# Design review: a minibinder against a peptidase M15A domain

The target was Peptidase M15A C-terminal domain-containing protein, from Bacteria.

Target sequence: MYKYFKESELKNLDPKLCKMLDKARGFASVPFKITSGYRTPEKNKDVGGVKDSSHTQGLAVDLLVRDSTSGGKILLGLAKAGFKRFGFYKDGHIHVDIDKEKPSPCYWIK

Starting binder sequence: MSKKKEKELKKFLKEFEKELKKVPGQEEGIKELLLEYFENPPEEEIDVTEAEALMFGILYMEKGDEIKEMRAEFKDGEWEVSLELKKKKQ

Modelled complex:
Amino acid sequence: MYKYFKESELKNLDPKLCKMLDKARGFASVPFKITSGYRTPEKNKDVGGVKDSSHTQGLAVDLLVRDSTSGGKILLGLAKAGFKRFGFYKDGHIHVDIDKEKPSPCYWIK
Amino acid sequence: MSKKKEKELKKFLKEFEKELKKVPGQEEGIKELLLEYFENPPEEEIDVTEAEALMFGILYMEKGDEIKEMRAEFKDGEWEVSLELKKKKQ
């Protein structure tokens, strides 16, 4: 189904998001590690997510960034695949989503 | 890059650079990277989002520890950019 991801890694994610992630991985030419994907409302609340989190709709993933070199490749791959919403977090992950109900393009550092 | 895409990117850069001036020393670093990148572009035409995301990503990687929060969002044809730096303890 997807070239670079097992179905278990993409469980409960929107098919468009999954296709875009697979393309982004191909463009980046480095491994993607999904640290968070779909969240149930209960799990989202437990991790401090907002009520209307894109994760609870299967529209978002968080990807681990290990270093600046691989981070740059991941970032450009995601942009080439068409992502327009990027969150950069101090714990070392990049968030992307395809949530049409939110501003686009949008970039943030938290 | 087409003239239309250059105009779109300049809208982002204007608002982004306005806030970036508040980050010590980073304005010159970002300009240097932009100049190097656009003087030697990749073979493929880049999208405006690629340039914007790269600038944010570089800022995050180089100055993320100095930034409490930053956000750039495009709404109704205009960019809104906000920046809050971490306070230094005296």
């Amino acid at each position: 189904m997807y070239k670079y991801f097992k179905e278990s890694e993409l469980k409960n994610l929107d098919p468009k998001l999954c296709k875009m992630l697979d393309k982004a991985r191909g463009f980046a030419s480095v491994p993607f590690k999904i640290t968070s994907g779909y969240r149930t409302p209960e799990k989202n609340k437990d991790v401090g997510g907002v009520k209307d989190s894109s994760h609870t709709q299967g529209l978002a993933v968080d990807l681990l960034v290990r270093d600046s070199t691989s981070g740059g490749k991941i970032l450009l791959g995601l942009a080439k695949a068409g992502f327009k919403r990027f969150g950069f977090y101090k714990d070392g992950h990049i968030h992307v989503d395809i949530d049409k109900e939110k501003p686009s393009p949008c970039y943030w550092i938290k | 890059m087409s003239k239309k895409k250059e105009k779109e990117l300049k809208k982002f850069l204007k608002e982004f650079e306005k806030e970036l001036k508040k980050v010590p020393g980073q304005e010159e670093g970002i300009k240097e990277l932009l100049l190097e990148y656009f003087e030697n572009p990749p073979e493929e035409e880049i999208d405006v989002t690629e340039a914007e995301a790269l600038m944010f990503g570089i800022l995050y990687m180089e100055k993320g520890d100095e930034i409490k929060e930053m956000r750039a969002e495009f709404k109704d044809g205009e960019w809104e950019v906000s920046l809050e730096l971490k306070k230094k303890k005296q």

All structures and outcomes here were computed by prediction, not measured in an assay.

## Binder helix 3 and the target face around L75 and Y107

Introduced into the binder, Q26->K/M61->W gave a predicted affinity that was essentially conserved. On helix 3, M61 had rested against target S68 and G71, and the larger tryptophan also reached target G72 and L75. Loop position 26 had no lasting contact either way. The wider coverage brought no evident gain, and the starting sequence remained the working design.

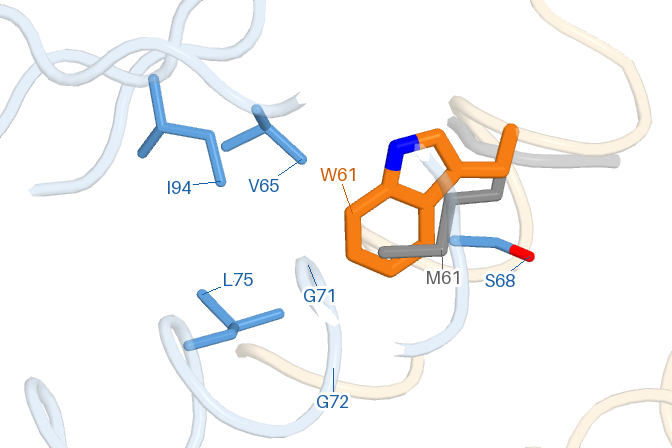
M61->W near target S68, G71, G72 and L75, with the old side chain gray, the new one orange and target residues blue. Dashes in these pictures mark polar contacts in a single prediction; the description keeps to bonds found in a majority of the models.

With E52->M/F56->L/E69->L/F74->H, predicted binding came out far weaker than for the working design, and the binder could not be placed reliably. On helix 3, E52 had hydrogen-bonded to target Y107, and F56 had lain against target F88, Y107, W108 and I109. On strand 1, E69 and F74 had met target K110 and P105. Losing both the hydrogen bond and the ring at 56 was a plausible cause, though neither was isolated.

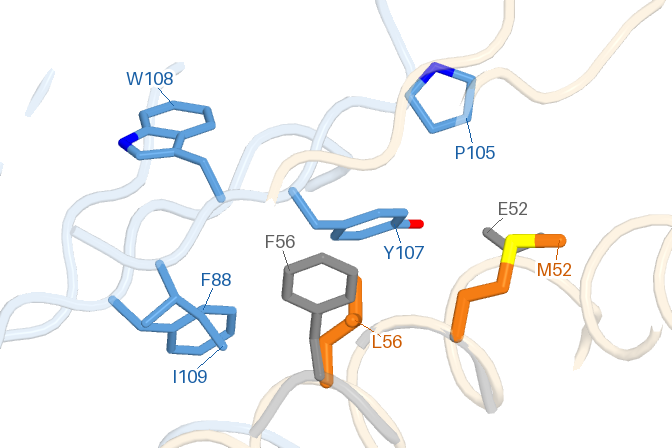
F56->L and E52->M with target F88, P105, Y107, W108 and I109.

Modelled affinity after A53->E/M61->S was greatly reduced. Binder A53 had fitted among target L75, F86 and Y107, and M61 against target S68 and G71. Neither replacement held a contact, and the binder shifted, losing the hydrogen bond from its T49 to target K84. A carboxylate probably suited the hydrophobic pocket poorly, although the short serine may have contributed.

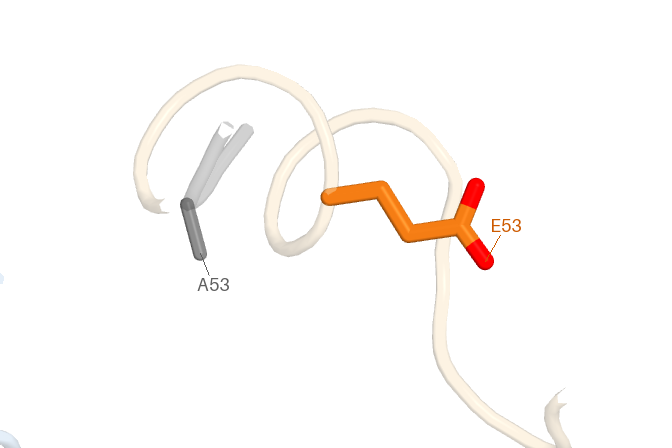
A53->E, with the old binder laid onto the new pose and no target residue close enough to draw.

For E52->R/A53->L, computed binding deteriorated sharply relative to the working design. L53 kept the pocket contacts and added target A79, but R52 only grazed target Y107 and no longer hydrogen-bonded to it. Binder T49 also let go of target K84, and a new salt bridge from binder E50 to target K80 did not compensate. The arginine, crowding by leucine, or both could have been responsible.

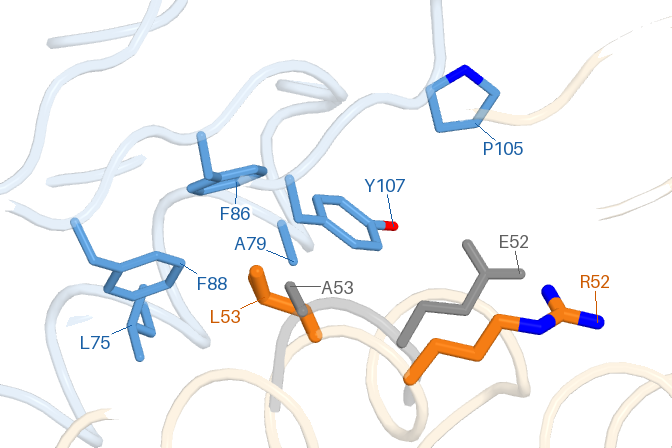
A53->L and E52->R with target L75, A79, F86, F88 and Y107.

## Binder strand 1 and the neighbouring helix

Within the binder, L59->F/K68->Y/E69->Y/R71->L greatly decreased predicted affinity and left no dependable complex. L59 on helix 3 and K68 on strand 1 had been only marginally in contact. Further along the strand, E69 had leaned on target K110, and R71 on target W108. Removing the like charge that R71 placed near target R85 might have been expected to help, but any benefit was lost in a variant that also added three aromatic rings.

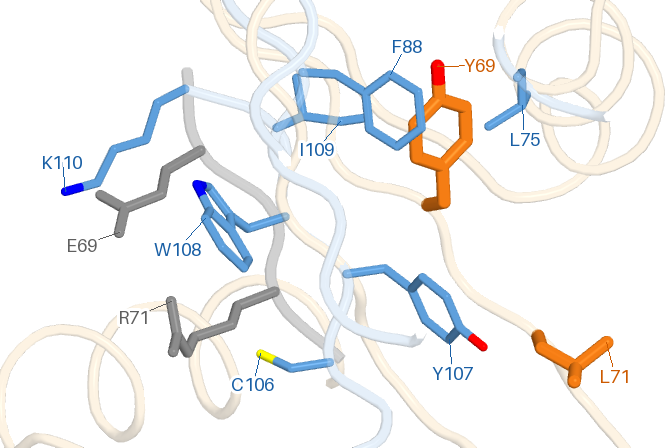
R71->L and E69->Y, laid onto the earlier design's pose, with target C106 through K110.

The variant E50->D/L59->E/E73->R/F74->Y had severely diminished binding in the prediction, with no credible placement on the target. E50 on helix 3 had reached target A79 and K80, while E73 and F74 on strand 1 had covered target P103, P105 and C106. Shortening the side chain at 50 or bringing a charge at 59 near target I109 may have hurt, but the four effects could not be separated.

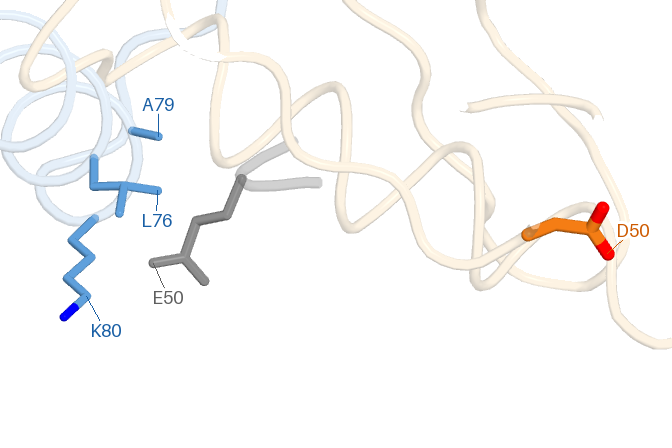
E50->D, laid onto the earlier design's pose, with target L76, A79 and K80.

Introduced together, Q26->K/E39->T/A53->V/M61->W gave an improved predicted affinity, and all four entered the working design. V53 met target L75, F86 and Y107 as alanine had, and W61 extended to target L75. Binder L54 also gained target L75, and binder F38 replaced F12 against target Y107. Since Q26->K/M61->W had been neutral, the difference pointed to the other pair. Better pocket filling by valine seemed likeliest, although T39 on helix 2, which had no stable contact, could have acted indirectly.

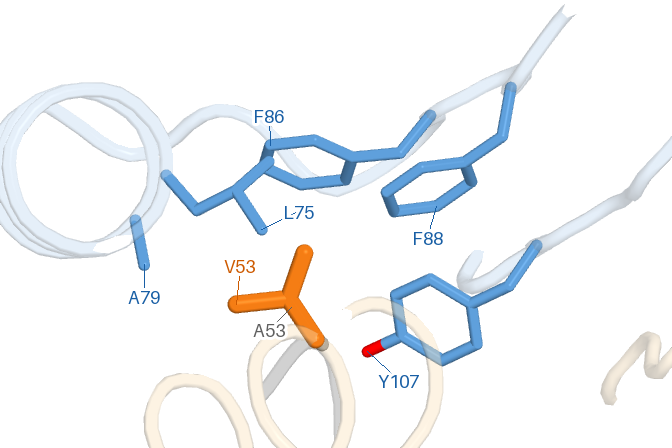
A53->V among target L75, A79, F86, F88 and Y107.

With F38->Y/K68->G/M70->R/F74->M, modelled binding came out far weaker than for the working design, and the binding mode was unresolved. F38 on helix 2 had touched target Y107, while M70 and F74 had paired backbone to backbone with target I109 and P105. Such bonds need a well-held strand, which a flexible glycine at 68 and a charge at 70 may have unsettled.

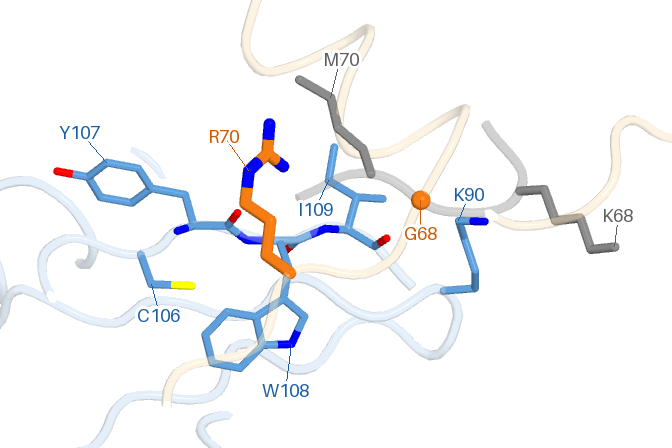
M70->R and K68->G, laid onto the earlier design's pose, with target K90 and C106 through I109.

## The ends of helix 3 and the paired strand

Predicted affinity after T49->I/E50->D/Y60->F/E73->M was reduced. Helix 3 lost a hydrogen bond at each end, from T49 to target K84 and from the Y60 hydroxyl to the backbone of target Y89. The shorter D50 kept target L76 but not K80, whereas M73 on strand 1 retained its neighbours. The missing polar links offered a reasonable explanation, without showing which mattered more.

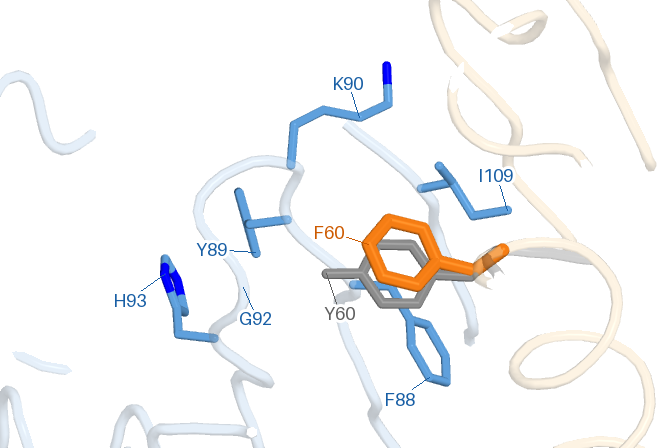
Y60->F with target F88, Y89, K90 and I109.

For F38->L/I67->T/R71->K/E73->G, computed binding deteriorated greatly, and no trustworthy complex emerged. Binder F38 had contacted target Y107, loop residue I67 had lain on target I109, and R71 and E73 had together covered target P103, C106 and W108. Every replacement was smaller, and glycine generally favors strands poorly, so thinner packing and a looser strand were both possible causes.

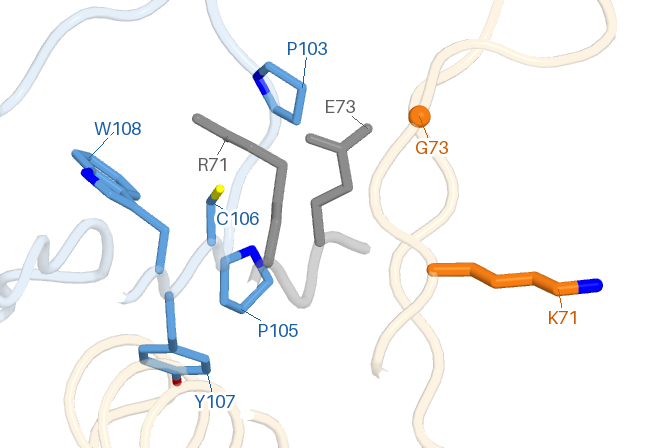
R71->K and E73->G, laid onto the earlier design's pose, with target P103, P105, C106 and W108.

Within the binder, E52->F/V53->L did not appreciably alter predicted affinity, and the pair was not kept. F52 lay against target Y107 without the hydrogen bond, and L53 added target F88 to the pocket contacts. Leucine could therefore fit here, which cast suspicion on the arginine in E52->R/A53->L. The bond from E52 also appeared dispensable, perhaps because extra hydrophobic contact made up for it.

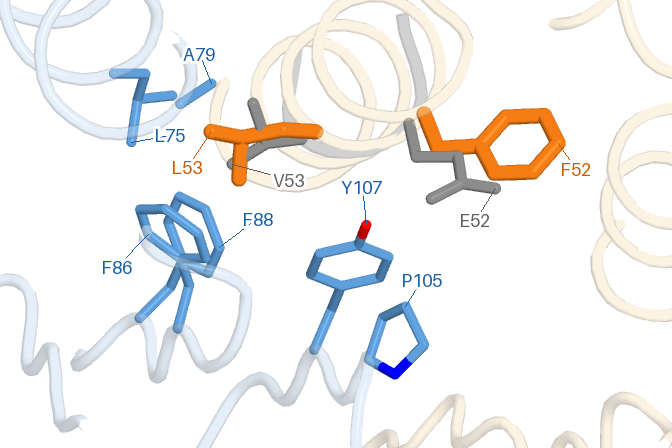
V53->L and E52->F with target L75, F86, F88 and Y107.

The variant E43->D/Y60->F showed diminished binding in the prediction. Loop position 43 had no persistent contact before or after. F60 still sat against target F88, Y89 and I109 and added K90, but could not hydrogen-bond to the target Y89 backbone, and binder F38 left target Y107. With so mild a companion substitution, this second setback involving F60 suggested that the hydroxyl mattered.

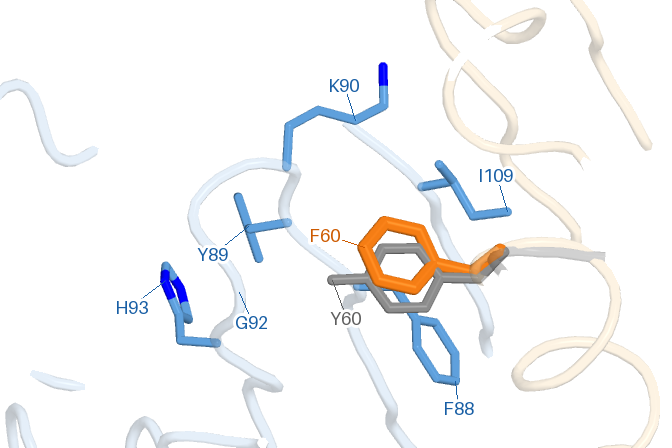
Y60->F beside target F88, Y89, K90, G92 and I109.

## Along the target segment from P103 to K110

Introduced into the binder, E52->D/F56->H/F74->I/K75->W gave a badly compromised predicted affinity and no reliable structure of the complex. On helix 3, aspartate shortened the side chain that had bonded to target Y107, and histidine put a polar ring where F56 had met target F88, W108 and I109. Either could have weakened the centre of the interface, though the strand substitutions near target P105 and P103 could not be excluded.

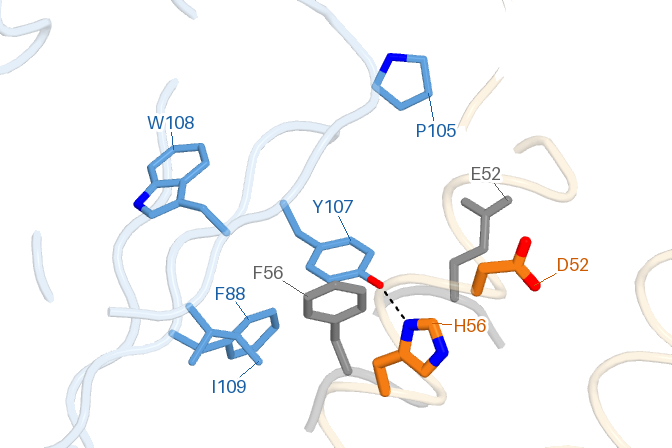
F56->H and E52->D with target F88, Y107, W108 and I109.

Computed affinity after T49->V/M55->A/E73->V/F74->E was about unchanged, and the working design stood. V73 still met target P103 and C106, and E74 kept both its backbone bond and its packing with target P105. On helix 3, V49 lost the bond to target K84, while position 55 stayed out of contact. Neither the T49 hydroxyl nor the F74 ring seemed essential, so earlier failures could not simply be blamed on losing them.

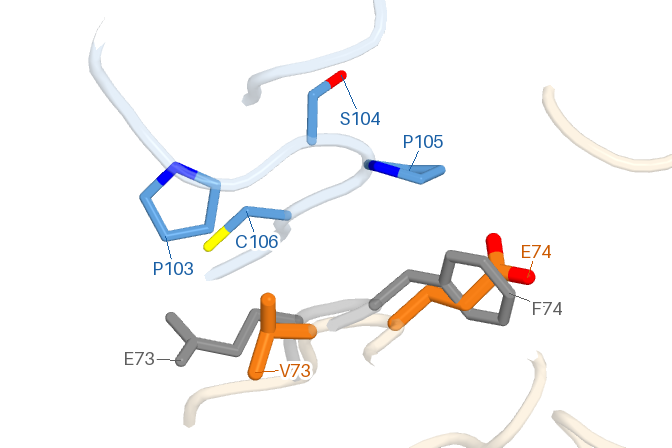
E73->V and F74->E with target P103, S104, P105 and C106.

For L9->I/E52->K/L59->A/E69->D, predicted binding deteriorated relative to the working design. K52 stayed against target Y107 without a hydrogen bond, A59 only brushed target I109 where leucine had packed, and position 9 on helix 1 lost a faint contact with target L76. A new salt bridge from D69 to target K110 did not rescue the variant. Together with the earlier arginine, this suggested that positive charge suited binder position 52 poorly.

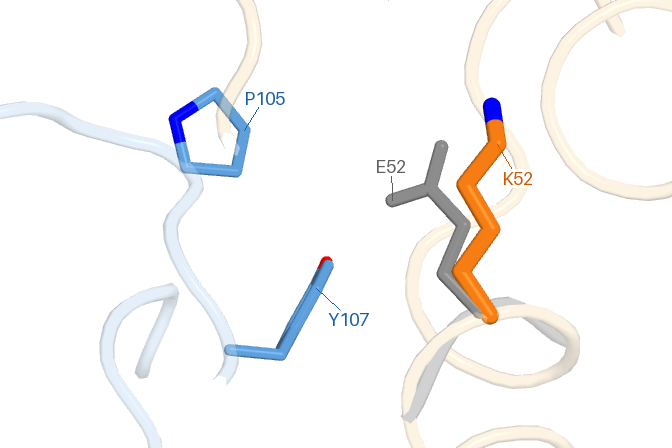
E52->K with target P105 and Y107.

## Around target F88 and I109

For E8->K/F56->W, modelled binding improved, and both substitutions passed into the working design. On helix 3, W56 kept the contacts with target F88, Y107, W108 and I109 and added a hydrogen bond to the target W108 backbone, although binder M70 no longer packed against target I109. The indole's extra bond was an attractive explanation, but it was not separated from the charge reversal at position 8, on helix 1 and without a stable contact.

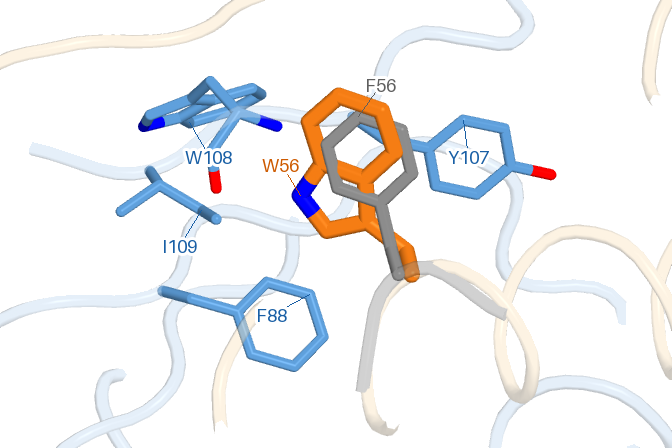
F56->W with target F88, Y107, W108 and I109.

Within the binder, L9->F/I67->V decreased predicted affinity. F9 on helix 1 only skimmed target L76, as leucine had. In the loop, V67 kept its backbone bond to target K90 and its contact with target I109, against which binder M70 packed again. The contacts did not explain the loss.

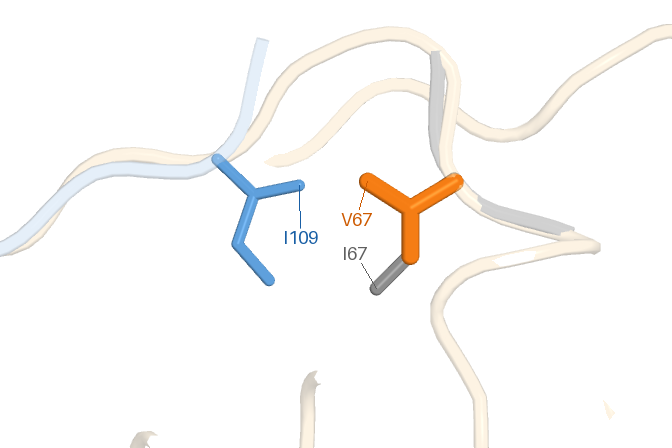
I67->V beside target I109.

The variant Y60->M/M70->W/A72->V/F74->M had greatly diminished computed binding. All three strand positions kept their backbone bonds, to target I109, Y107 and P105 respectively. The clearest loss was on helix 3, where M60 neither touched target Y89 nor bonded to its backbone. This agreed with both F60 variants, though strain from the bulkier W70 and V72 remained possible.

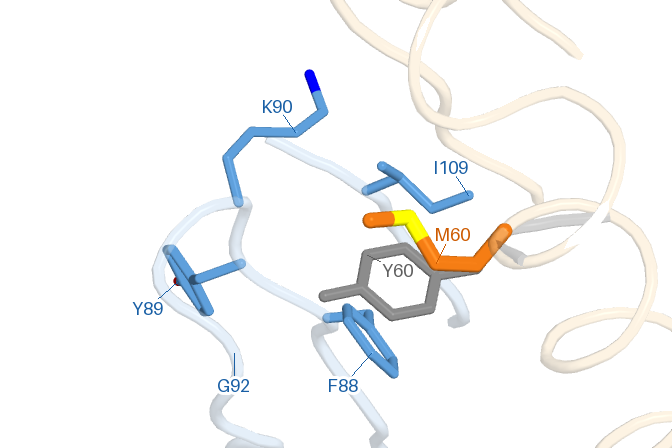
Y60->M with target F88, Y89, K90 and I109.

Introduced into the binder, P41->I/V48->S/M55->L/W56->F gave an improved predicted affinity and became the working design. The restored F56 kept the same four target neighbours but gave up the bond to the target W108 backbone, while binder M70 regained its packing against target I109. Loop position 41 and helix 3 positions 48 and 55 had no lasting contacts, so any contribution was presumably indirect. The source of the gain was unclear, but the tryptophan's bond was evidently not required.

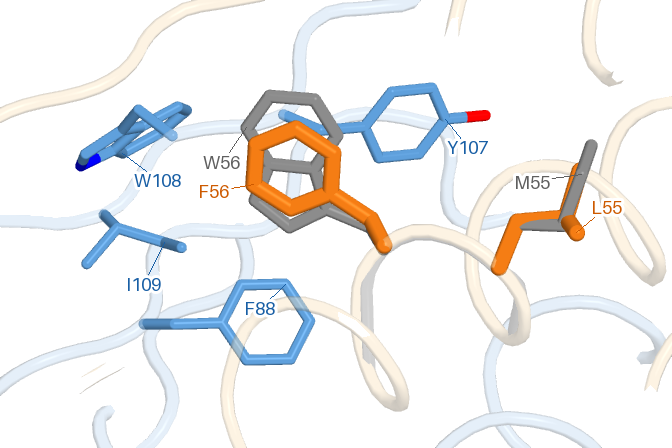
W56->F and M55->L with target F88, Y107, W108 and I109.

## The whole interface

That last variant was the best overall and was predicted to bind far better than the start. It carried E8->K/Q26->K/E39->T/P41->I/V48->S/A53->V/M55->L/M61->W.

Final binder sequence: MSKKKEKKLKKFLKEFEKELKKVPGKEEGIKELLLEYFTNIPEEEIDSTEAEVLLFGILYWEKGDEIKEMRAEFKDGEWEVSLELKKKKQ

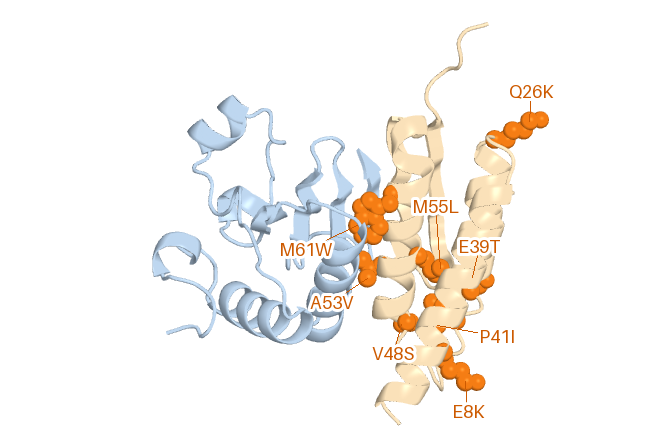
The whole final complex, with the target pale blue, the binder pale orange and side chains that differ from the start as orange spheres.

The predictions favored a binder whose helix 3 covered the hydrophobic face formed by target L75, F86, F88, Y107 and I109. Binder position 53 suited a modest aliphatic side chain, with valine in the best design and leucine tolerated beside F52. Position 56 suited phenylalanine or tryptophan. Position 60 favored tyrosine, probably because it both packed and bonded to the target Y89 backbone. Glutamate served at 52 against target Y107, with phenylalanine a possible alternative, while tryptophan at 61 widened the contact without a demonstrated benefit of its own.

The favored designs also paired the backbone of binder positions 70, 72 and 74 with target I109, Y107 and P105, and kept isoleucine at 67 against target I109. Side chains at binder positions 49, 73 and 74 had some latitude. The predictions argued against an acid at 53, a positive charge at 52, leucine or histidine at 56, loss of tyrosine at 60 and glycine in strand 1, although each warning came from combined substitutions. New salt bridges at the rim did not rescue variants that also disturbed the central contacts.